Minibinder variants against a Peptoniphilaceae antitoxin

The target is a ribbon-helix-helix domain protein from Peptoniphilaceae, the antitoxin component of a toxin-antitoxin system.

Target sequence (possibly one domain of the protein): MDKEKTIDIIAKDMSISKEDAQRMYENIGSFSDILKKAVVGYFNGERKNYSYKGVSIKDIMEKENASYLNAIFSMDLLMKNPEILQFYDKFTFKKDRVIGKND

Starting minibinder: SESEERRDRLIIAIAKREYFRIQANGGDPSKLGALAKELQEADEEELERILERKIREDEEREEEEAQ

Predicted structure:
């Protein structure tokens, strides 16, 4: 990956300073292999819907109203703090939303 | 429930702000589990106050960095 271009894209995508984006770029080195593949794919124009313990990148994007790249960082958060996975329970989302919205 | 869903969204938002803060300072982001456990015990109003405080703390830090 081209480092300077990658940092600029992170800063724009996540609406953060370039200083913060550089630190987020450096943190990619600590990502799991699946998340590193997601980052590489993102910069190649792919948007593969990788999953971790039943929570996909798309689930995160919907839950947080976040970009694909922003959701990759959320998945790293989840992988490093598995207790937080319970707050992405899509069965709770699905049950409440489907019943209440059609009227 | 809608209350449960809103609490979940607030907890996620708080945890994510703390994740970014830790990453910006070079810290260890694997320690957010204890924070998440504390957040589960808070009601929605308290979670809103916590999130607002985190936002203000982040803004203050950014102002200090810009000096």
């Amino acid at each position: 990956m081209d480092k300077e271009k990658t940092i600029d894209i992170i800063a724009k995508d996540m609406s953060i300073s370039k200083e913060d984006a550089q630190r987020m770029y450096e943190n990619i080195g600590s990502f799991s292999d699946i998340l590193k593949k997601a980052v590489v794919g993102y910069f190649n124009g792919e948007r593969k819907n990788y999953s971790y313990k039943g929570v996909s990148i798309k689930d995160i994007m919907e839950k947080e109203n976040a970009s694909y790249l922003n959701a990759i960082f959320s998945m790293d958060l989840l992988m490093k703090n598995p207790e937080i996975l319970q707050f992405y329970d899509k069965f709770t989302f699905k049950k409440d939303r489907v019943i209440g919205k059609n009227d | 429930s809608e209350s449960e869903e809103r609490r979940d969204r607030l907890i996620i938002a708080i945890a994510k702000r703390e994740y970014f803060r830790i990453q910006a300072n070079g810290g260890d982001p694997s320690k957010l589990g204890a924070l998440a456990k504390e957040l589960q015990e808070a009601d929605e109003e308290e979670l809103e106050r916590i999130l607002e405080r985190k936002i203000r703390e982040d803004e203050e830090r950014e102002e200090e960095e810009a000096q």

All structures and outcomes here are computed, and none comes from an experiment.

1. D8T/R9D is disfavored by the calculation, so the starting design remains the running best. In binder helix 1, T8 rests against target F87 as D8 does. R9 lies along target K63 and hydrogen-bonds to its backbone despite their shared positive charge, and D9 trades those contacts for a salt bridge to the same lysine. The better charge match brings no overall gain, and the contacts do not show which swap is costly.

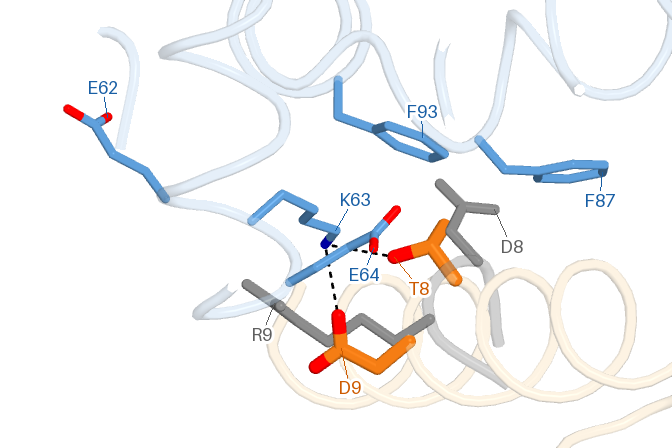
D8T/R9D near target K63 and F87, with old side chains gray, new ones orange and target residues blue. Here and below, any dashes link polar atoms that lie close in one sampled model; only those that persist from model to model count as bonds in the text.

2. With Q23M/K37M, predicted affinity rises. In helix 1, M23 keeps the glutamine's contact with target M24 and N27, while the hydrogen bond to N27 now uses the binder backbone. In helix 2, K37 has no stable partner, whereas M37 reaches target E83 and F87. Flexible, nonpolar methionine plausibly suits both surfaces, though the credit cannot be divided. Both swaps enter the running best.

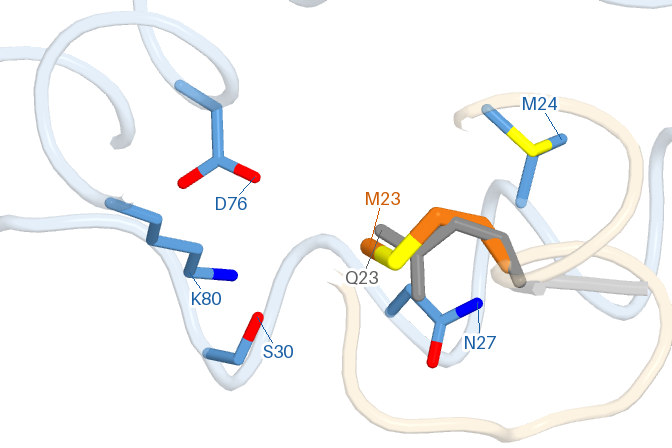
Q23M beside target M24 and N27.

3. G33W/M37A is expected to hurt and is dropped. In helix 2, the backbone of G33 hydrogen-bonds to target N81; W33 loses that bond and leans on target E83. A37 is too short to keep the methionine's hold on target E83 and F87, and binder A36 loses target I84. The bulky ring may disturb the helix's close approach, but the shortened side chain could matter as much.

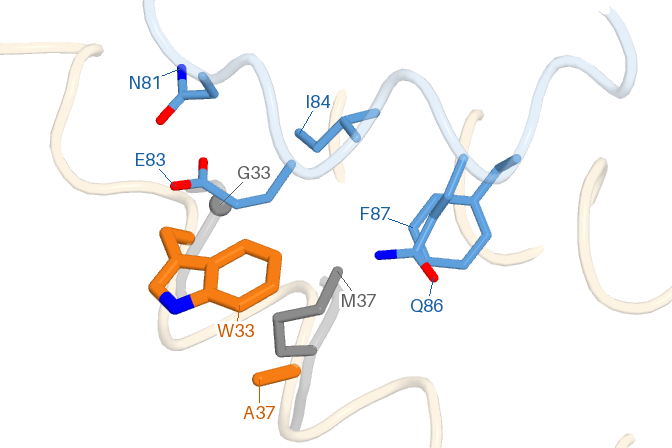
G33W/M37A with target N81, E83, I84 and F87.

4. E5H/R9E leaves predicted affinity about level and is not kept. H5, early in helix 1, removes a negative charge near target D89. Both H5 and E9 only graze target K63, so the arginine's packing and hydrogen bond disappear. Either those R9 contacts are worth little, or relief of the repulsions offsets their loss.

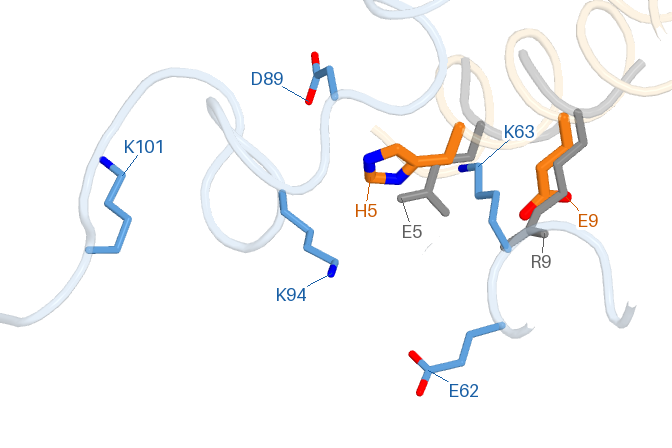
E5H/R9E near target K63 and D89.

5. Y19N/P29K makes predicted affinity fall sharply, and the running best stands. Y19 in helix 1 lies against target F73, D76 and L77 and hydrogen-bonds to D76; the small N19 retains only L77. In the binder loop, K29 keeps the backbone bond to target N81 and adds a hydrogen bond to target N27 and a salt bridge to target D76, but sits near the positive target K80. The new polar links probably cannot replace the aromatic ring, and losing proline may also loosen the loop.

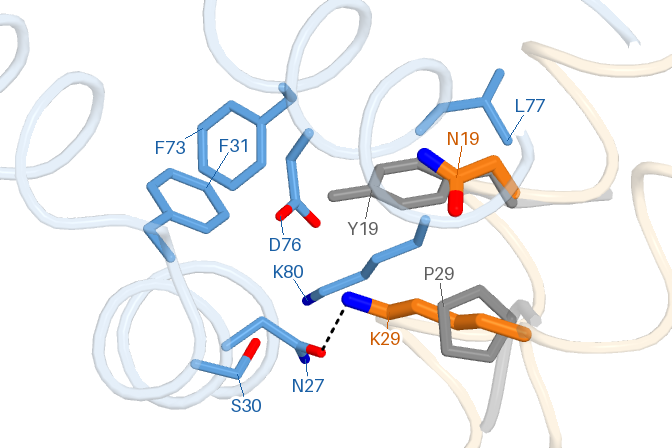
Y19N/P29K among target N27, F73, D76, L77 and K80.

6. I12D/E65H is predicted to be severely damaging and is discarded. The variant has no reliable placement on the target, so only the old contacts can be read. I12 in helix 1 nestles among target K63, E64, F87 and Y88, while E65 in helix 3 hydrogen-bonds to target S17. Forcing a carboxylate between aromatic rings and a glutamate is the likelier problem, although the swaps are not tested apart.

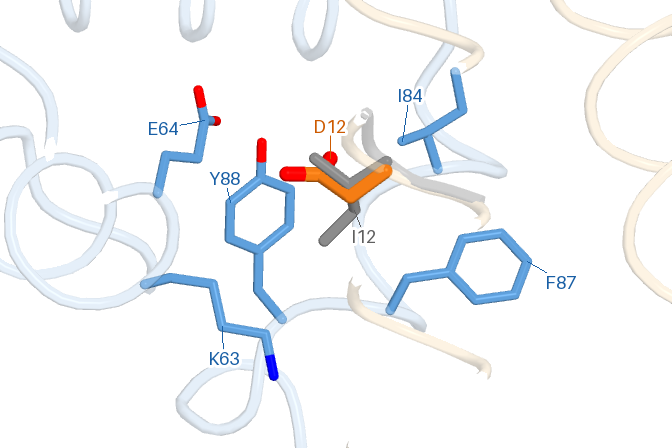
I12D near target K63, E64, F87 and Y88, with the variant laid onto the earlier design's pose.

7. F20K/E65D is predicted to be tolerated, with no clear gain, and is not carried forward. F20 in helix 1 touches target M14, M24 and F73. K20 keeps only M14, adding a hydrogen bond to its backbone, and the shorter D65 lets go of target S17. This suggests that neither the phenyl ring nor the bond to S17 is essential.

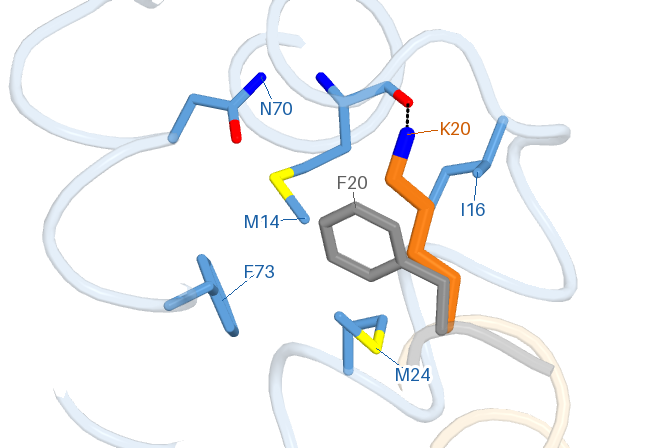
F20K with target M14, M24 and F73.

8. The calculation shows no real preference for Q40S/E62L, so the running best is unchanged. S40 in helix 2 still meets target F87 but loses the glutamine's hydrogen bond to target Q86. In helix 3, L62 lies against target I16 and S17, giving up a hydrogen bond to the S17 backbone while removing a negative charge near target D20. A gain at one site could be hiding a loss at the other.

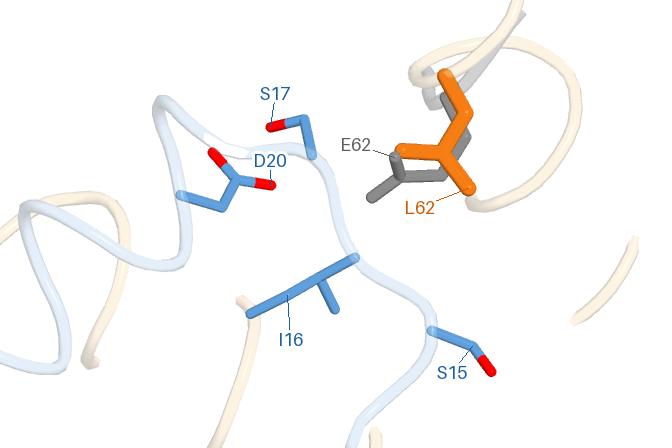
E62L beside target I16, S17 and D20.

9. Predicted affinity falls with F20Y/A36L, and neither swap is kept. Y20 holds target M14 and M24 and hydrogen-bonds to target N70, but leaves target F73. In helix 2, A36 fits against target I84 and F87, whereas L36 contacts I84 and E83. Nearby, the links from binder L32 to target L77, binder G33 to target N81 and binder M37 to target E83 all lapse. That pattern suggests the leucine nudges helix 2 out of place.

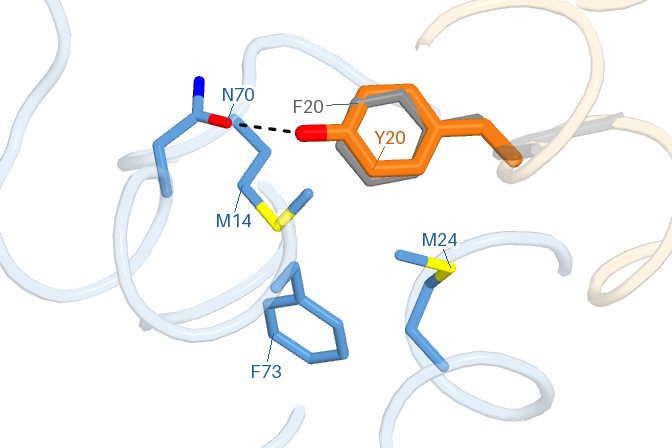
F20Y with target M14, M24, N70 and F73.

10. I12L/K16A is strongly disfavored by the calculation and is dropped. No trustworthy bound arrangement emerges. In the running best, K16 of helix 1 forms a salt bridge with target E64 and hydrogen bonds with target N70 and S74, none of which an alanine side chain can supply. Losing that network is a plausible cause, perhaps compounded by the leucine's different branching at position 12.

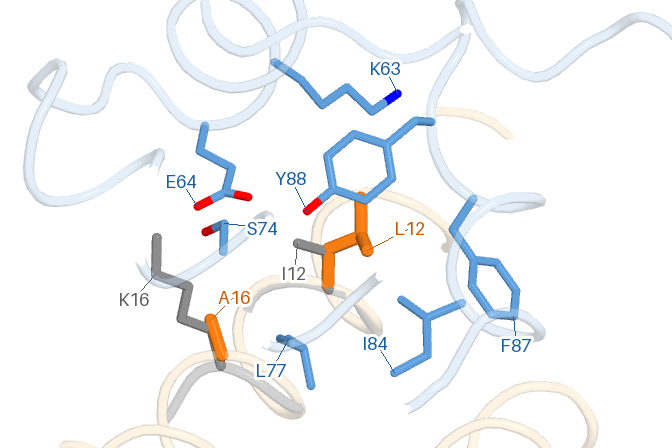
I12L/K16A near target E64, S74, F87 and Y88, with the variant laid onto the earlier design's pose.

11. For I12L/A36E, predicted affinity falls, and the running best holds. L12 keeps target K63, F87 and Y88 but loses E64. E36 leaves the nonpolar target I84 and F87 and ends up against the like-charged target E83, while the links from binder G33 to target N81 and binder M37 to target E83 break again. Because this variant also carries L12 yet fares less badly than variant 10, K16A probably accounts for much of that earlier collapse.

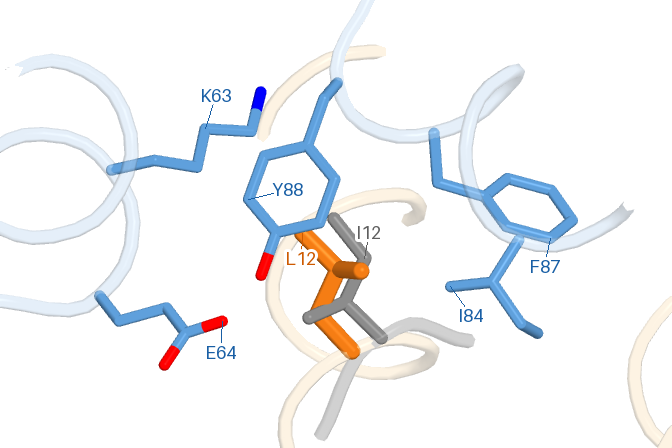
I12L among target K63, E64, F87 and Y88.

12. A13E/F20V is predicted to be advantageous and becomes the running best. Position 13 in helix 1 has no lasting contact with the target as either alanine or glutamate. V20 gives up the phenylalanine's contacts in this model and settles against target I16. A compact side chain may fit this spot more easily, consistent with the ring being dispensable in variant 7, but an indirect effect of E13 is not excluded.

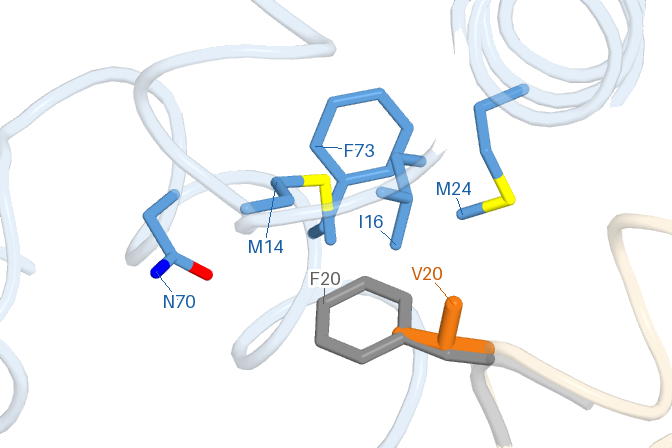
F20V near target M14, I16, M24 and F73.

13. E62L/E65A is expected to help, and both swaps join the running best. L62 covers target I16 and S17 in place of a glutamate that sits near target D20. A65 merely brushes S17, surrendering a hydrogen bond but removing another negative charge near target E19 and D20. Less repulsion between helix 3 and this acidic patch is the likely benefit. E62L shows no net gain in variant 8, so the difference may lie in E65A, the retained Q40 or the updated background.

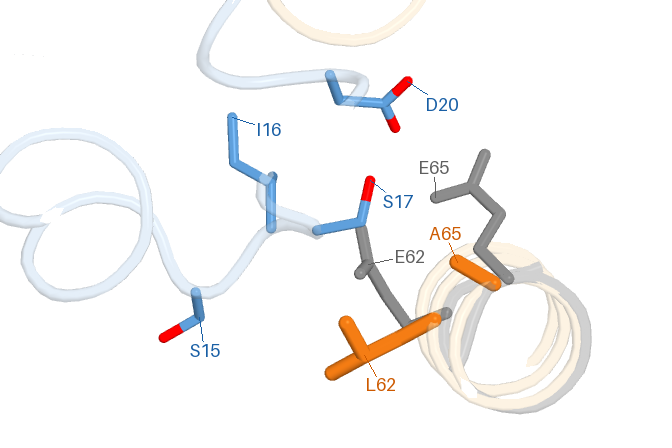
E62L/E65A beside target I16, S17 and D20.

14. With I12K/Q40Y, predicted affinity falls steeply, and the variant is set aside. K12 still touches target F87 and Y88 but loses K63 and E64, and binder R9 also separates from target K63. Y40 finds no stable partner, forfeiting target Q86 and F87. Taken with variant 6, this suggests that position 12 accepts neither sign of charge, although each test includes a second swap.

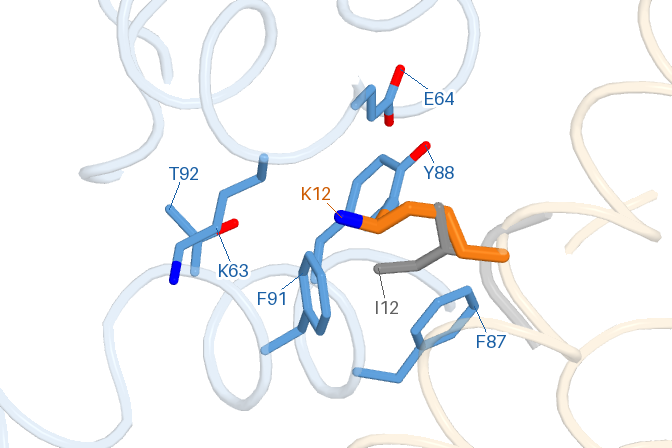
I12K among target K63, E64, F87 and Y88.

15. The calculation disfavors A15V/Y19A, leaving the running best in place. V15 in helix 1, like the alanine, only skims target L77 and I84. A19 keeps target L77 but loses the tyrosine's packing and hydrogen bonds with target F73 and D76, and binder A36 slips off target I84. With so little changing at position 15, the missing tyrosine is the probable cause.

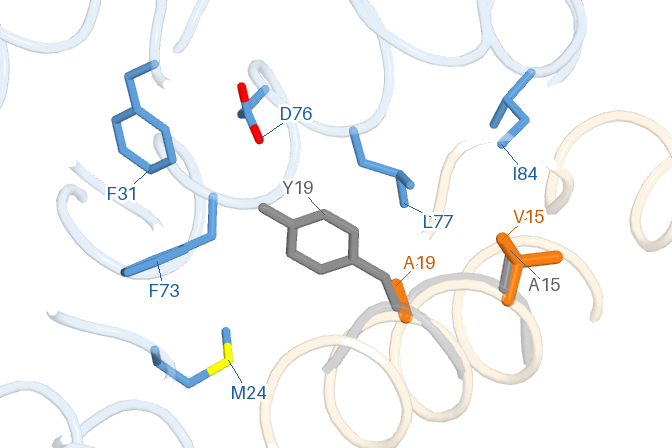
A15V/Y19A with target F73, D76, L77 and I84.

16. Y19M/L62A is expected to hurt badly and is not adopted. The binder's position on the target becomes too uncertain to assign new contacts. Methionine is nonpolar but lacks the flat ring and hydroxyl that Y19 presents to target F73 and D76, and alanine offers less surface than L62 to target I16 and S17. Weakening two separate patches at once may explain the size of the drop.

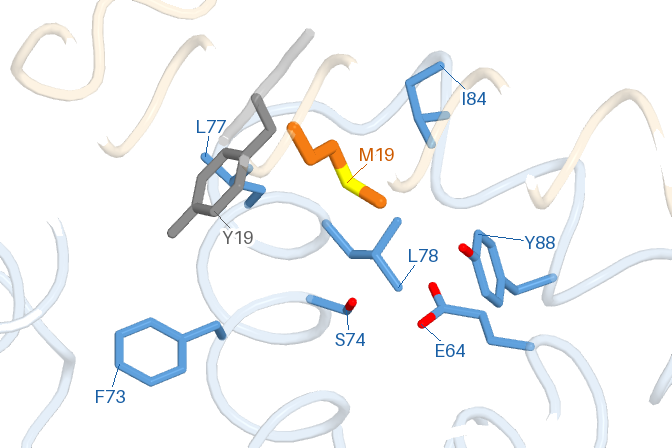
Y19M near target F73, S74 and L77.

17. N25E/M37L is predicted to be tolerated, with about the same affinity, and is not kept. At the end of helix 1, E25 stays as marginal to target R23 as the asparagine, with no salt bridge appearing. L37 retains target E83 but no longer reaches F87, which suggests that this particular methionine contact is not critical.

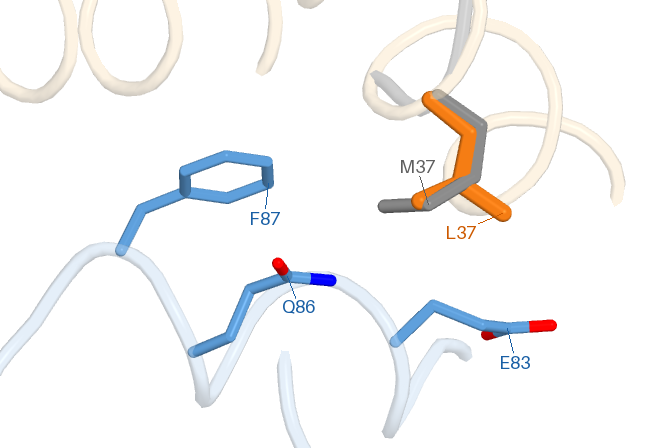
M37L with target E83, Q86 and F87.

18. K16R/A24M lowers predicted affinity, and the running best stays. R16 preserves the positive charge yet only lightly meets target E64, S74 and L77, without the lysine's salt bridge or hydrogen bonds. The methionine at binder position 24, in helix 1, extends the alanine's contact with target D20 to target I16, R23 and M24, while binder V20 loses I16. The polar site appears to suit lysine's compact ammonium group better than a broad guanidinium, and the added packing does not rescue the pair.

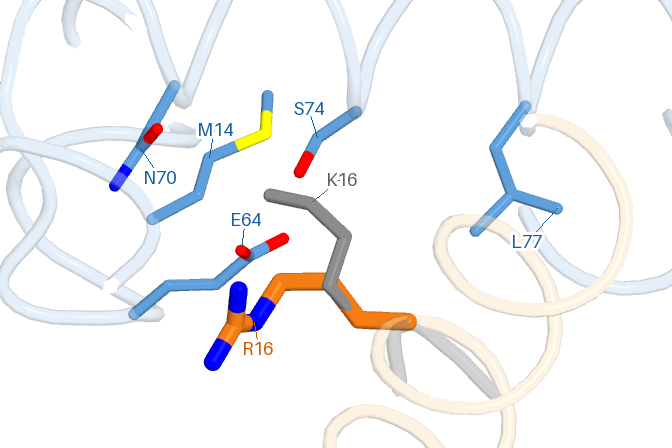
K16R near target E64, N70, S74 and L77.

19. I11V/I12F is predicted to be damaging and is dropped. V11 in helix 1 keeps the isoleucine's contact with target F87. F12 holds target E64 and Y88 and reaches L77, I84, F91 and F93, but loses K63 and F87. Binder R9 also leaves target K63 for F91. The larger ring seems to rearrange the site, and its wider reach does not translate into a better prediction.

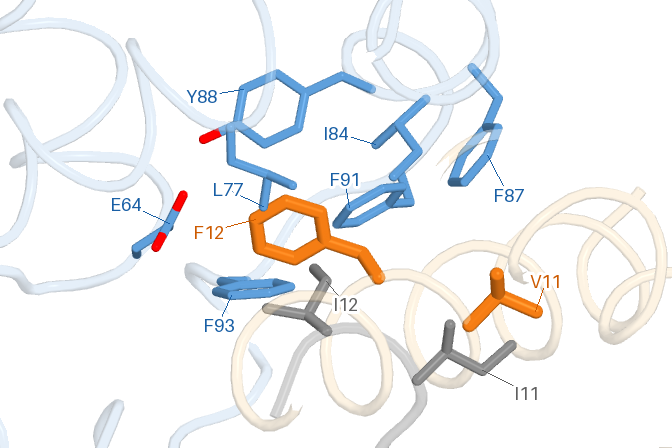
I11V/I12F among target E64, L77, F87, Y88 and F91.

The best design overall is variant 13, which carries A13E/F20V/Q23M/K37M/E62L/E65A. Its predicted affinity is far above that of the starting design, and its interface is modelled with confidence.

Final minibinder: SESEERRDRLIIEIAKREYVRIMANGGDPSKLGALAMELQEADEEELERILERKIREDEERLEEAAQ

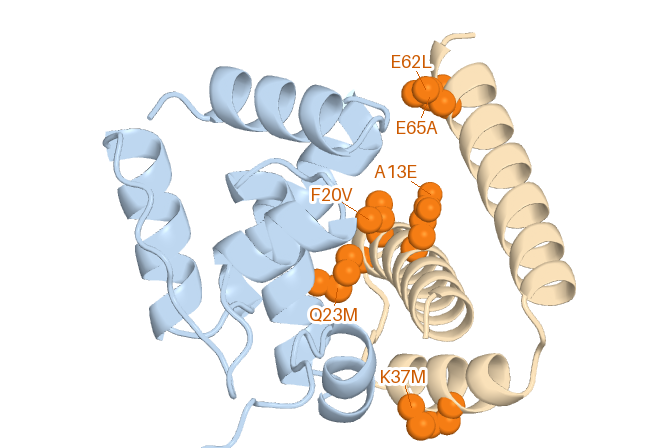
The final complex, with the target pale blue, the binder pale orange and side chains that differ from the start as orange spheres.

For this target, the predictions favor an interface carried by three positions on binder helix 1. Position 12 wants isoleucine, a branched nonpolar side chain of moderate size, among target K63, E64, F87 and Y88. Position 16 wants lysine for target E64, N70 and S74. Position 19 wants tyrosine, with its ring against target F73 and L77 and its hydroxyl available to target D76. Every variant that alters one of these is disfavored, though always in company with another swap.

Around that core, the calculation favors keeping G33 and A36 small, so that helix 2 can sit close to target N81, I84 and F87. It favors a compact valine at binder position 20, although lysine also appears tolerated, and methionines at 23 and 37. On helix 3, it prefers uncharged L62 and A65 facing the target's I16, S17 and acidic E19 and D20. The predictions argue against charge at binder position 12, arginine or alanine at 16, loss of the ring at 19 and bulk at 33 or 36, even when the swap brings a new contact.